# Side-chain swaps in a minibinder against an Aliikangiella Hpt protein

The target was an Hpt domain-containing protein from Aliikangiella, possibly just one domain of it: MSELLDEQVVNELKDIMGDDLGVLMETFITDSHDKINELESIIYGADNDAIRRLAHSLKGSSKNIGANQLADKCERLEHDARNEKLGDRQAYFDAICESFDLTKTGIEGLLQS

The starting design was a 63-residue minibinder: MRLYAYIKIEREDEDYETLYFELLDENGKILYRVFIDKEPSEFQKLLAEKFIEKAIEIIEENQ

The two are predicted to dock like this:
């Protein structure tokens, strides 16, 4: 459970958000789902800068909620896109989707407690 | 306690910048840090708004 979301970050968010933590986490899920859908549409294309910008944005939002696995997958994509060294496009996308699913599980557990 | 609020621009490459908000105590310890894109998502807008509200609340409590 704590491996899915960083406990220190989550505790800081509870201090910032108070009763609005659930709304924040649902908004994260919606926004991140939209970004992942956009990533699916561009990940096989030639615009590495668009891929980089999208990965960077998802990385930042993931860090804000302590989703360190998802942030790490986004960082790998961001760096390889920036350096024009994208390898297996499907592997990047699958890793991000898998980490996002784990992050959603962590959020569900957090909000049920 | 004296608090410091900063907006920092972090350039990770020549064409990309990350904004973040930090709230620090008088010893320079970061109490809160949030990352905000230049074109923020609805998630980031909500988080930034609540960050500012929390910072104001803490400042008022320390008067």
């Amino acid at each position: 459970m704590s491996e899915l979301l960083d406990e220190q970050v989550v505790n800081e968010l509870k201090d910032i958000m108070g009763d609005d933590l659930g709304v924040l986490m649902e908004t994260f899920i919606t926004d991140s789902h939209d970004k992942i859908n956009e990533l699916e549409s561009i990940i096989y294309g030639a615009d590495n800068d668009a891929i980089r910008r999208l990965a960077h944005s998802l990385k930042g939002s993931s860090k804000n909620i302590g989703a360190n696995q998802l942030a790490d997958k986004c960082e790998r994509l961001e760096h390889d896109a920036r350096n024009e060294k994208l390898g297996d496009r499907q592997a990047y996308f699958d890793a991000i989707c898998e980490s996002f699913d784990l992050t959603k599980t962590g959020i569900e557990g957090l909000l049920q407690s | 306690m004296r608090l410091y609020a900063y907006i920092k621009i972090e350039r990770e490459d020549e064409d990309y910048e990350t904004l973040y908000f930090e709230l620090l105590d008088e010893n320079g310890k970061i109490l809160y840090r949030v990352f905000i894109d230049k074109e923020p998502s609805e998630f980031q807008k909500l988080l930034a708004e609540k960050f500012i509200e929390k910072a104001i609340e803490i400042i008022e409590e320390n008067q």

The site was almost entirely helical. It included a hydrophobic stretch of the target (I16, M17, V23, L24, F28 and I65), acidic residues such as D15, D20 and D31, and a polar stretch running from R52 through H56, S57 and S61 to N64. The binder faced it with a helix and several strands.

All structures and binding effects here were computed from modelled interfaces, not measured. At each step, a script made one or more swaps in the parent sequence, meaning the best design so far, and the variant was compared with that parent.

Step 1. With T18H, L31Y and L47M together, the binder was predicted to bind worse. On the second strand, T18 had hydrogen-bonded to target H56, whereas histidine only rested against it. Position 31 stayed marginal, and in the helix M47 reached the same target residues as leucine, L24 and N64. Binder Y32 also lost its packing against target D15. The missing hydrogen bond may have mattered, but no swap was tested alone.

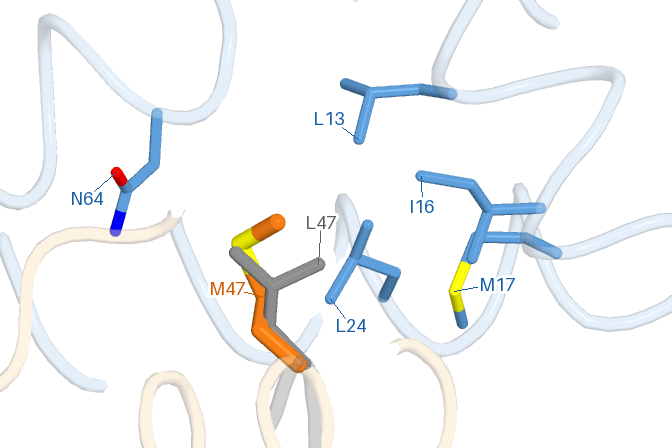
L47M near target L24 and N64, with the old side chain in gray, the new one in orange and target residues in blue. In every panel, a dashed line is a polar contact in that particular model; only those that persist from model to model count as bonds in the text.

Step 2. L47V alone weakened the modelled interaction. Leucine had spanned target L24 and N64, while valine reached only L24. Valine is shorter and less comfortable in a helix, and either property could explain the loss. The starting design remained the parent sequence.

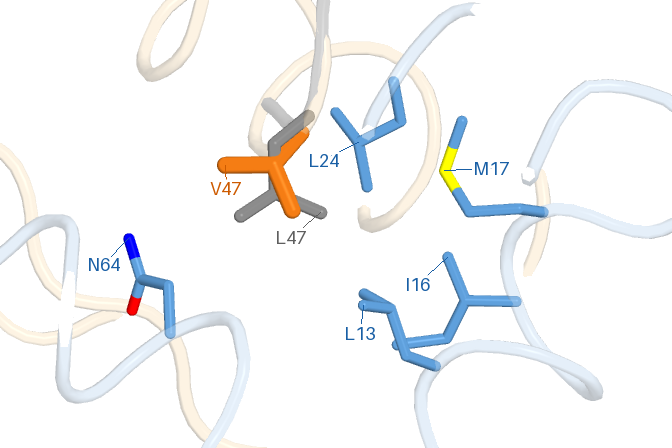
L47V beside target M17, L24 and N64.

Step 3. The combination of L31V, R33T, V34A and F43L was far inferior by the score. The strand positions 31, 33 and 34 only grazed the target before and after. In the helix, however, F43 had nestled among target L24, T27, F28, D31, S61, N64 and I65. Leucine lost touch with T27, D31 and N64, and the backbone hydrogen bond to D31 disappeared. Binder D37 also switched its hydrogen bond from target S57 to H56. An underfilled pocket seemed the likeliest problem.

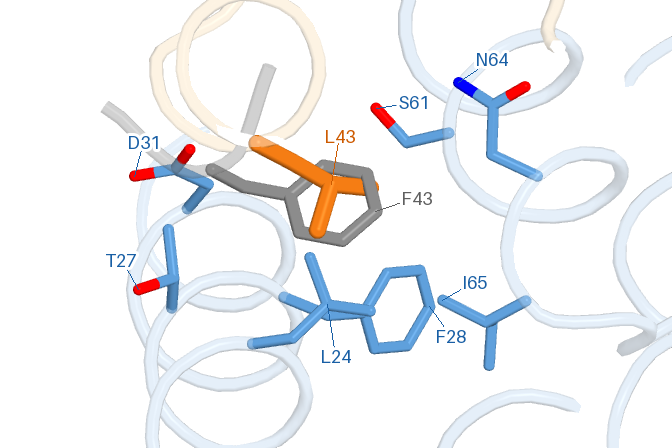
F43L among target L24, T27, F28, D31 and I65.

Step 4. D37T, S41Y and F43I made the modelled interaction much weaker. In the parent sequence, D37 had hydrogen-bonded to target S57, the loop residue S41 had done the same with target D31, and F43 had filled the pocket. The variant could not be placed reliably on the target, so its new contacts were unknown.

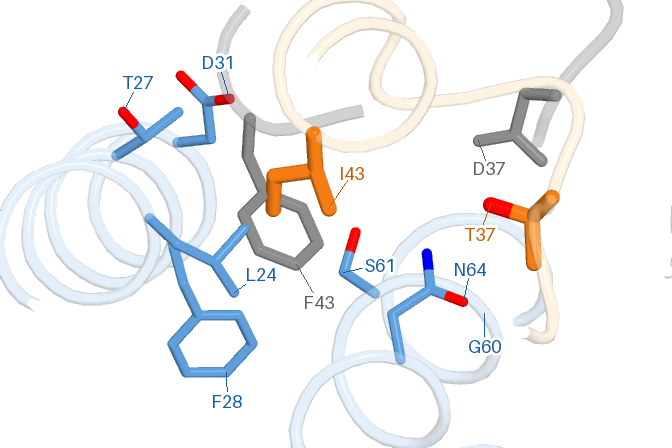
F43I and D37T, with target L24, F28, D31 and S61.

Step 5. On its own, F43L was predicted to bind far worse, and it left the binding arrangement uncertain. Leucine is hydrophobic too, so greasiness was apparently not enough. The pocket around target L24, F28 and I65 probably needed the broad, flat ring of phenylalanine.

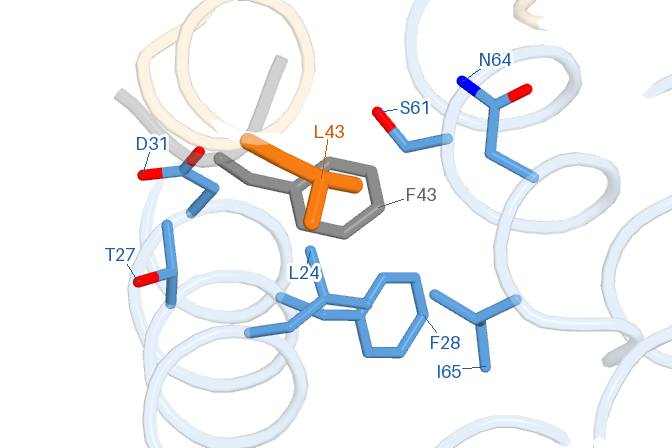
F43L with target L24, F28, S61 and I65.

Step 6. E12P, S41D and K54Q left the score about level. Proline gave up the contacts that binder E12 had made with target H56, K59 and R82. D41 formed a salt bridge with target K35, but traded a hydrogen bond to target D31 for a close approach of like charges. Q54 stayed against target I16 and hydrogen-bonded to the backbone of target D15. Gains and losses may have cancelled, and the parent sequence was unchanged.

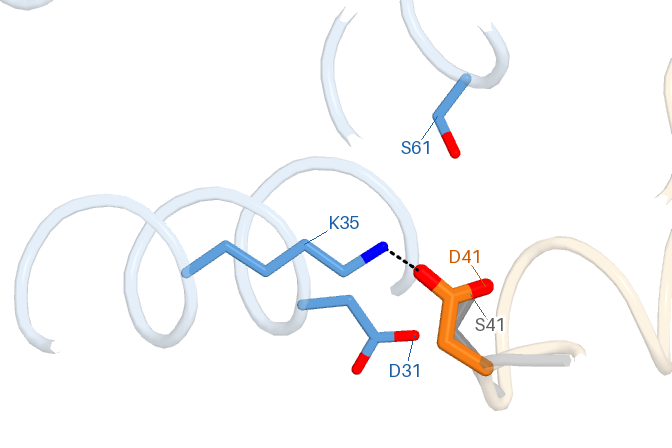
S41D near target D31 and K35.

Step 7. The single swap I58L was superior by the score. Neither side chain at this helix position made lasting contact with the target. Elsewhere, binder Y16 shifted from target R53 to R82, and binder E12 no longer sat near the like charge of target E78. Leucine generally suits a helix better than isoleucine, so the benefit may have been indirect, though the contacts did not establish a cause. This variant became the parent sequence.

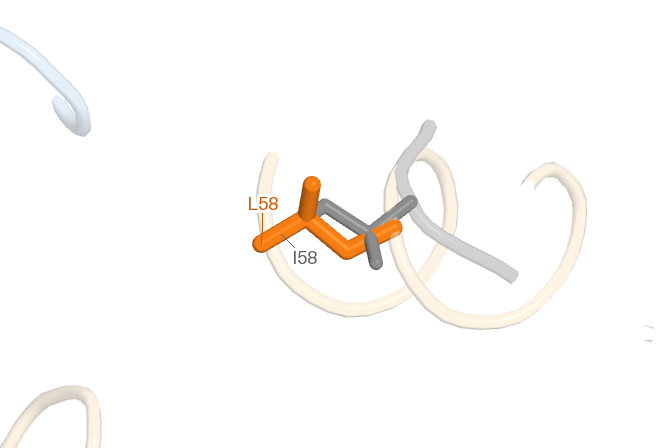
I58L, with no target residue close enough to be drawn.

Step 8. After E12K, V34N and L46V, the modelled interaction got weaker. Reversing the charge at binder position 12 removed a salt bridge with target R82, while position 34 remained peripheral. In the helix, L46 had covered target M17, V23 and L24, but valine reached only L24. Binder F35 also lost its packing against target N64. New contacts, from binder F51 to target I16 and from binder K54 to target D15, apparently did not compensate.

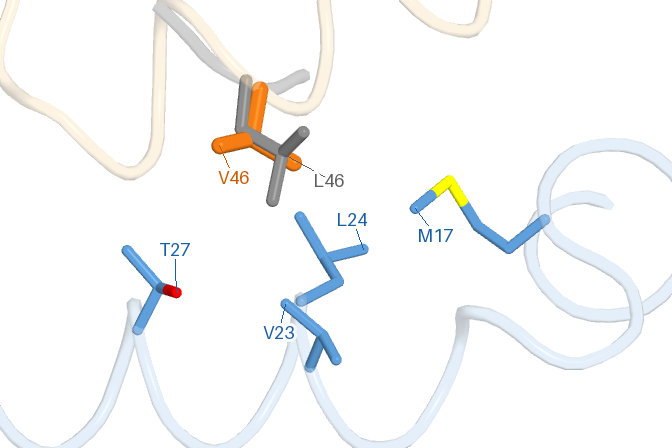
L46V facing target M17, V23 and L24.

Step 9. A variant carrying D37E, F43Y and K54Q was predicted to bind much worse. E37 kept the hydrogen bond to target S57 and added a salt bridge with target K35, and Y43 hydrogen-bonded to target N64 and the S61 backbone. However, the backbone bonds from binder positions 42 and 43 to target D31 were gone. Binder F35 slid off target K63 and N64, and Q54 no longer touched target D15. The extra polar contacts may have come at the expense of how the binder sat.

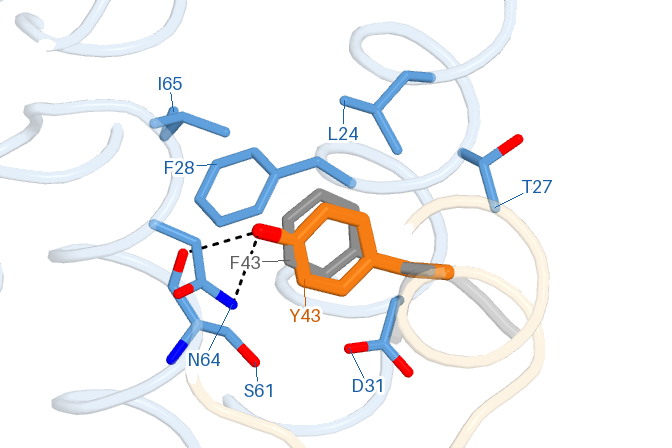
F43Y among target F28, D31, S61 and N64.

Step 10. T18S, Y32W, L47I and K54F together were inferior by the score. S18 hydrogen-bonded to target H56, which threonine only brushed in this parent, and I47 kept leucine's partners. W32 held on to target I16 but lost tyrosine's contacts with target E12 and D15, including a hydrogen bond. F54 likewise kept only I16. With binder F35 again leaving target K63 and N64, there were several plausible causes.

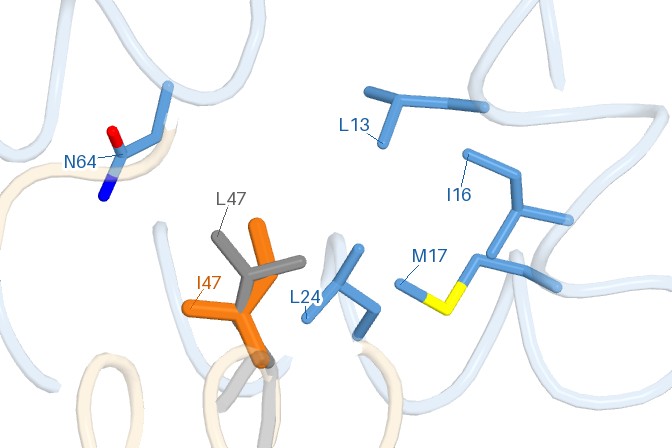
L47I near target I16, L24 and N64.

Step 11. By itself, D37P greatly weakened the modelled interaction. Aspartate on the third strand had lain against target S57 and hydrogen-bonded to it, whereas proline made no persistent contact. Binder E12 and Y16 also lost their hold on target R82. Proline lacks a backbone NH and restricts the chain's geometry, so a distorted strand may have added to the cost of the missing bond.

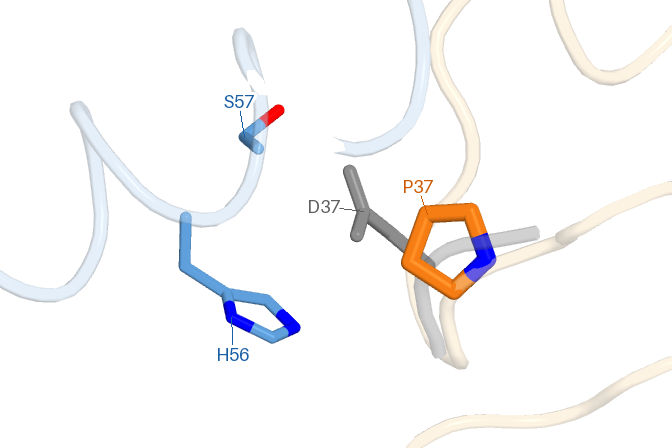
D37P beside target H56 and S57.

Step 12. With E12K, E17Y and F43Y, the design was predicted to bind worse. K12 lost the salt bridge to target R82, and Y17 lost a backbone hydrogen bond to target H56. Y43 repeated its behavior from step 9, bonding to target S61 and N64 while binder positions 42 and 43 lost their backbone bonds to target D31. That repetition suggested that the added hydroxyl nudged the start of the helix out of place, although F43Y was never tested alone.

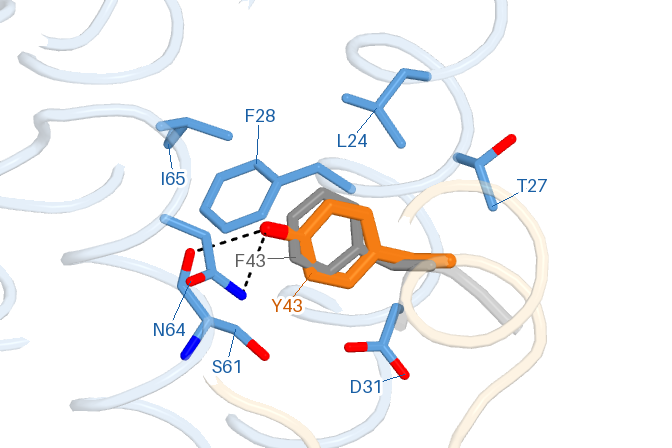
F43Y with target L24, D31, S61 and N64.

Step 13. The set E12K, D13N, E17D and Q44N proved inferior by the score. Binder positions 12, 13 and 17 all ended up without stable target contacts, losing the salt bridge to R82 and the backbone bond to H56. In the helix, Q44 had hydrogen-bonded to target S61, but asparagine merely skimmed S61 and N64. It was probably too short to make the same bond.

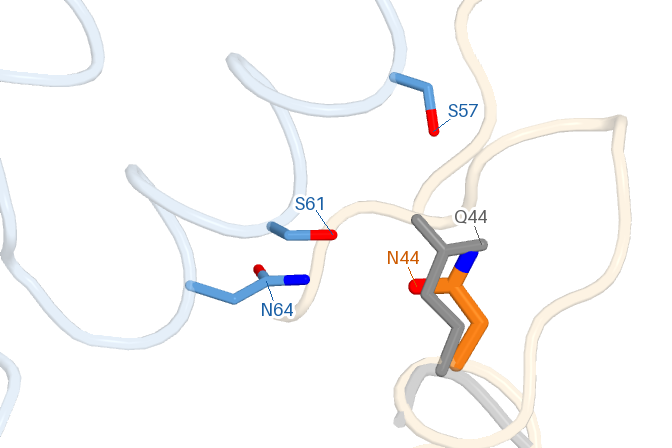
Q44N near target S57, S61 and N64.

Step 14. D15E made essentially no difference to predicted binding. This position on the binder's second strand lost its backbone hydrogen bond to target R52. Binder E12 gained a salt bridge with target K59 but also came near the like charge of target E78. These polar contacts seemed fairly interchangeable, and the step 7 design remained the parent sequence.

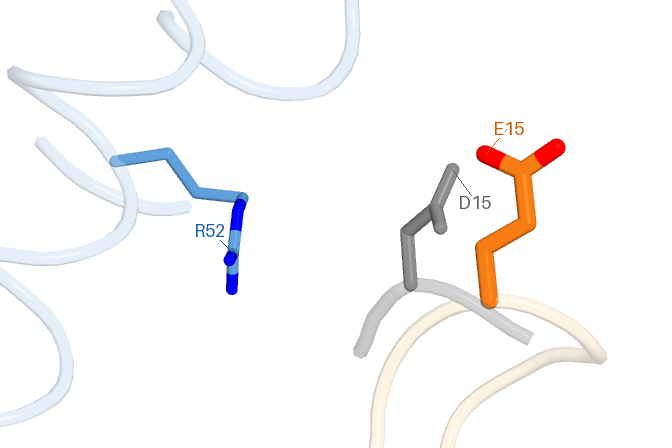
D15E beside target R52.

Step 15. Combining D15E with R33I, V34I and K54W strengthened the modelled interaction. E15 and I33 had no regular target partners, and I34 only brushed target N64. W54 kept lysine's packing against target D15 and I16 and added a hydrogen bond to the D15 backbone. Binder F51 gained contact with target I16, while binder Y32 lost its packing there. Since D15E alone had been neutral, the gain probably involved the tryptophan, the strand-friendly isoleucines, or both. All four swaps entered the parent sequence.

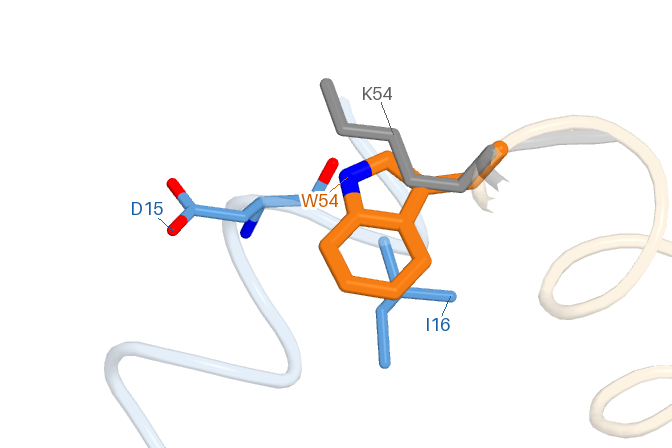
K54W next to target D15 and I16.

Step 16. I34V, F43M and L47P gave a design that was far inferior by the score, with no dependable placement on the target. I34V only restored an earlier residue at the fringe. F43M removed the ring from the pocket, and L47P put a helix breaker where leucine had met target L24 and N64. Either of those two could plausibly have disrupted the interface.

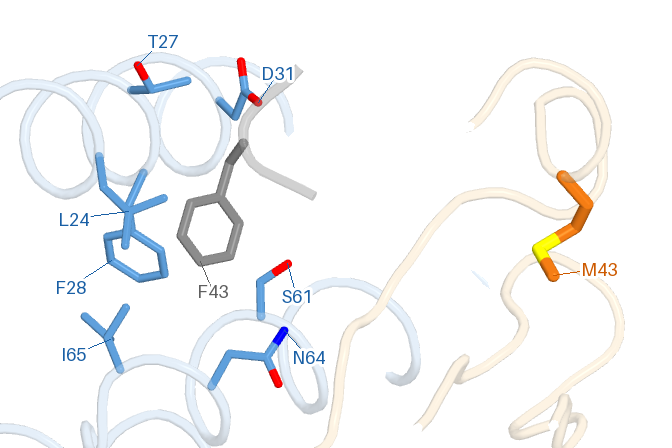
F43M, with the variant laid onto the earlier design's pose, among target L24, F28 and I65.

Step 17. With Y32V, F35Y and E42L, the binder was predicted to bind better. V32 still touched target E12. Y35 preserved phenylalanine's contacts with target G60, K63 and N64, including the backbone bond to N64. L42 kept its backbone bond to target D31 and newly leaned against target T27. Replacing an acid near D31 with a hydrophobic side chain may have helped, but the swaps were not separated. All three were carried into the parent sequence.

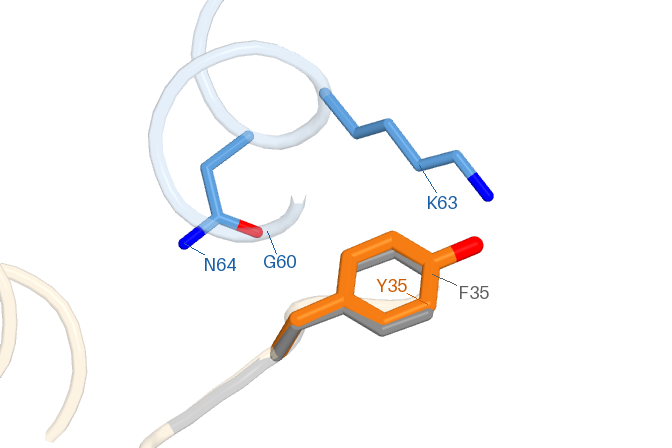
F35Y alongside target G60, K63 and N64.

Step 18. The modelled interaction became weaker with E22K, V32Y and W54K. Position 22 stayed clear of the target. The restored Y32 regained target D15 and I16, with a hydrogen bond to D15, but K54 lacked tryptophan's contact with I16. Binder E12 lost its salt bridge to target R82, while binder E15 gained one with target R52. Tryptophan may have covered I16 more usefully than tyrosine did, though the contacts did not settle this.

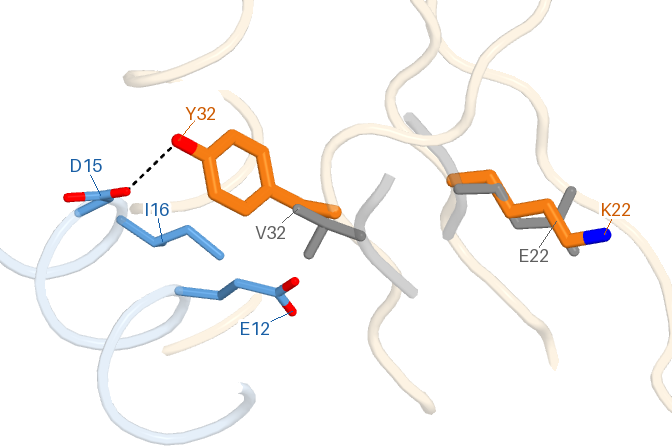
V32Y and E22K, with target E12, D15 and I16.

The best design overall came from step 17 and carried D15E, Y32V, R33I, V34I, F35Y, E42L, K54W and I58L. It was predicted to bind far better than the start, with a confidently modelled interface.

Its sequence was: MRLYAYIKIEREDEEYETLYFELLDENGKILVIIYIDKEPSLFQKLLAEKFIEWAIELIEENQ

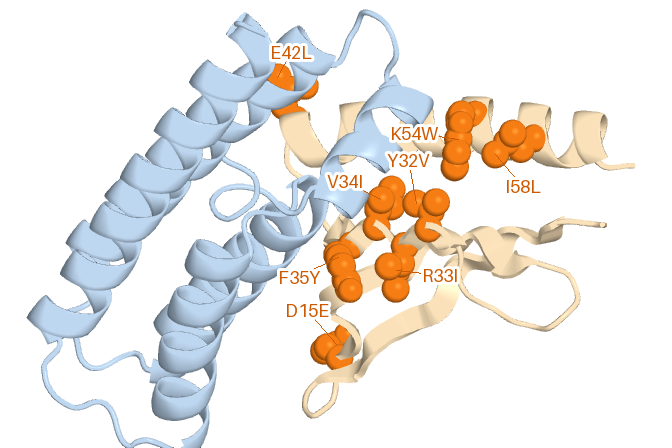
The whole final complex, with the target in pale blue, the binder in pale orange and side chains that differ from the start as orange spheres.

For this target, the predictions favored phenylalanine at binder position 43, filling the pocket lined by target L24, F28 and I65 while its backbone bonded to D31. Around it, they favored leucines at binder positions 46 and 47, long enough to cover target M17, V23, L24 and N64. Leucine at 42 beside target T27 and tryptophan at 54 over target D15 and I16 also belonged to improved designs, though only in combination with other swaps.

The favored polar contacts paired binder D37 with target S57, binder S41 with target D31, and binder Q44 with target S61. Binder K50 kept a salt bridge to target D20, but was never varied. On the strands, the best designs held an aromatic ring at 35 against target K63 and N64, and an acid at 12 near target R82. Away from the interface, leucine was preferred to isoleucine at 58.

The predictions argued against replacing F43, shortening the helix's contact side chains, or putting proline at 37. Proline at 47 and lysine at 12 appeared only in poorer designs, always alongside other swaps. Extra hydrogen bonds and salt bridges did not reliably improve predicted binding when the existing fit was disturbed.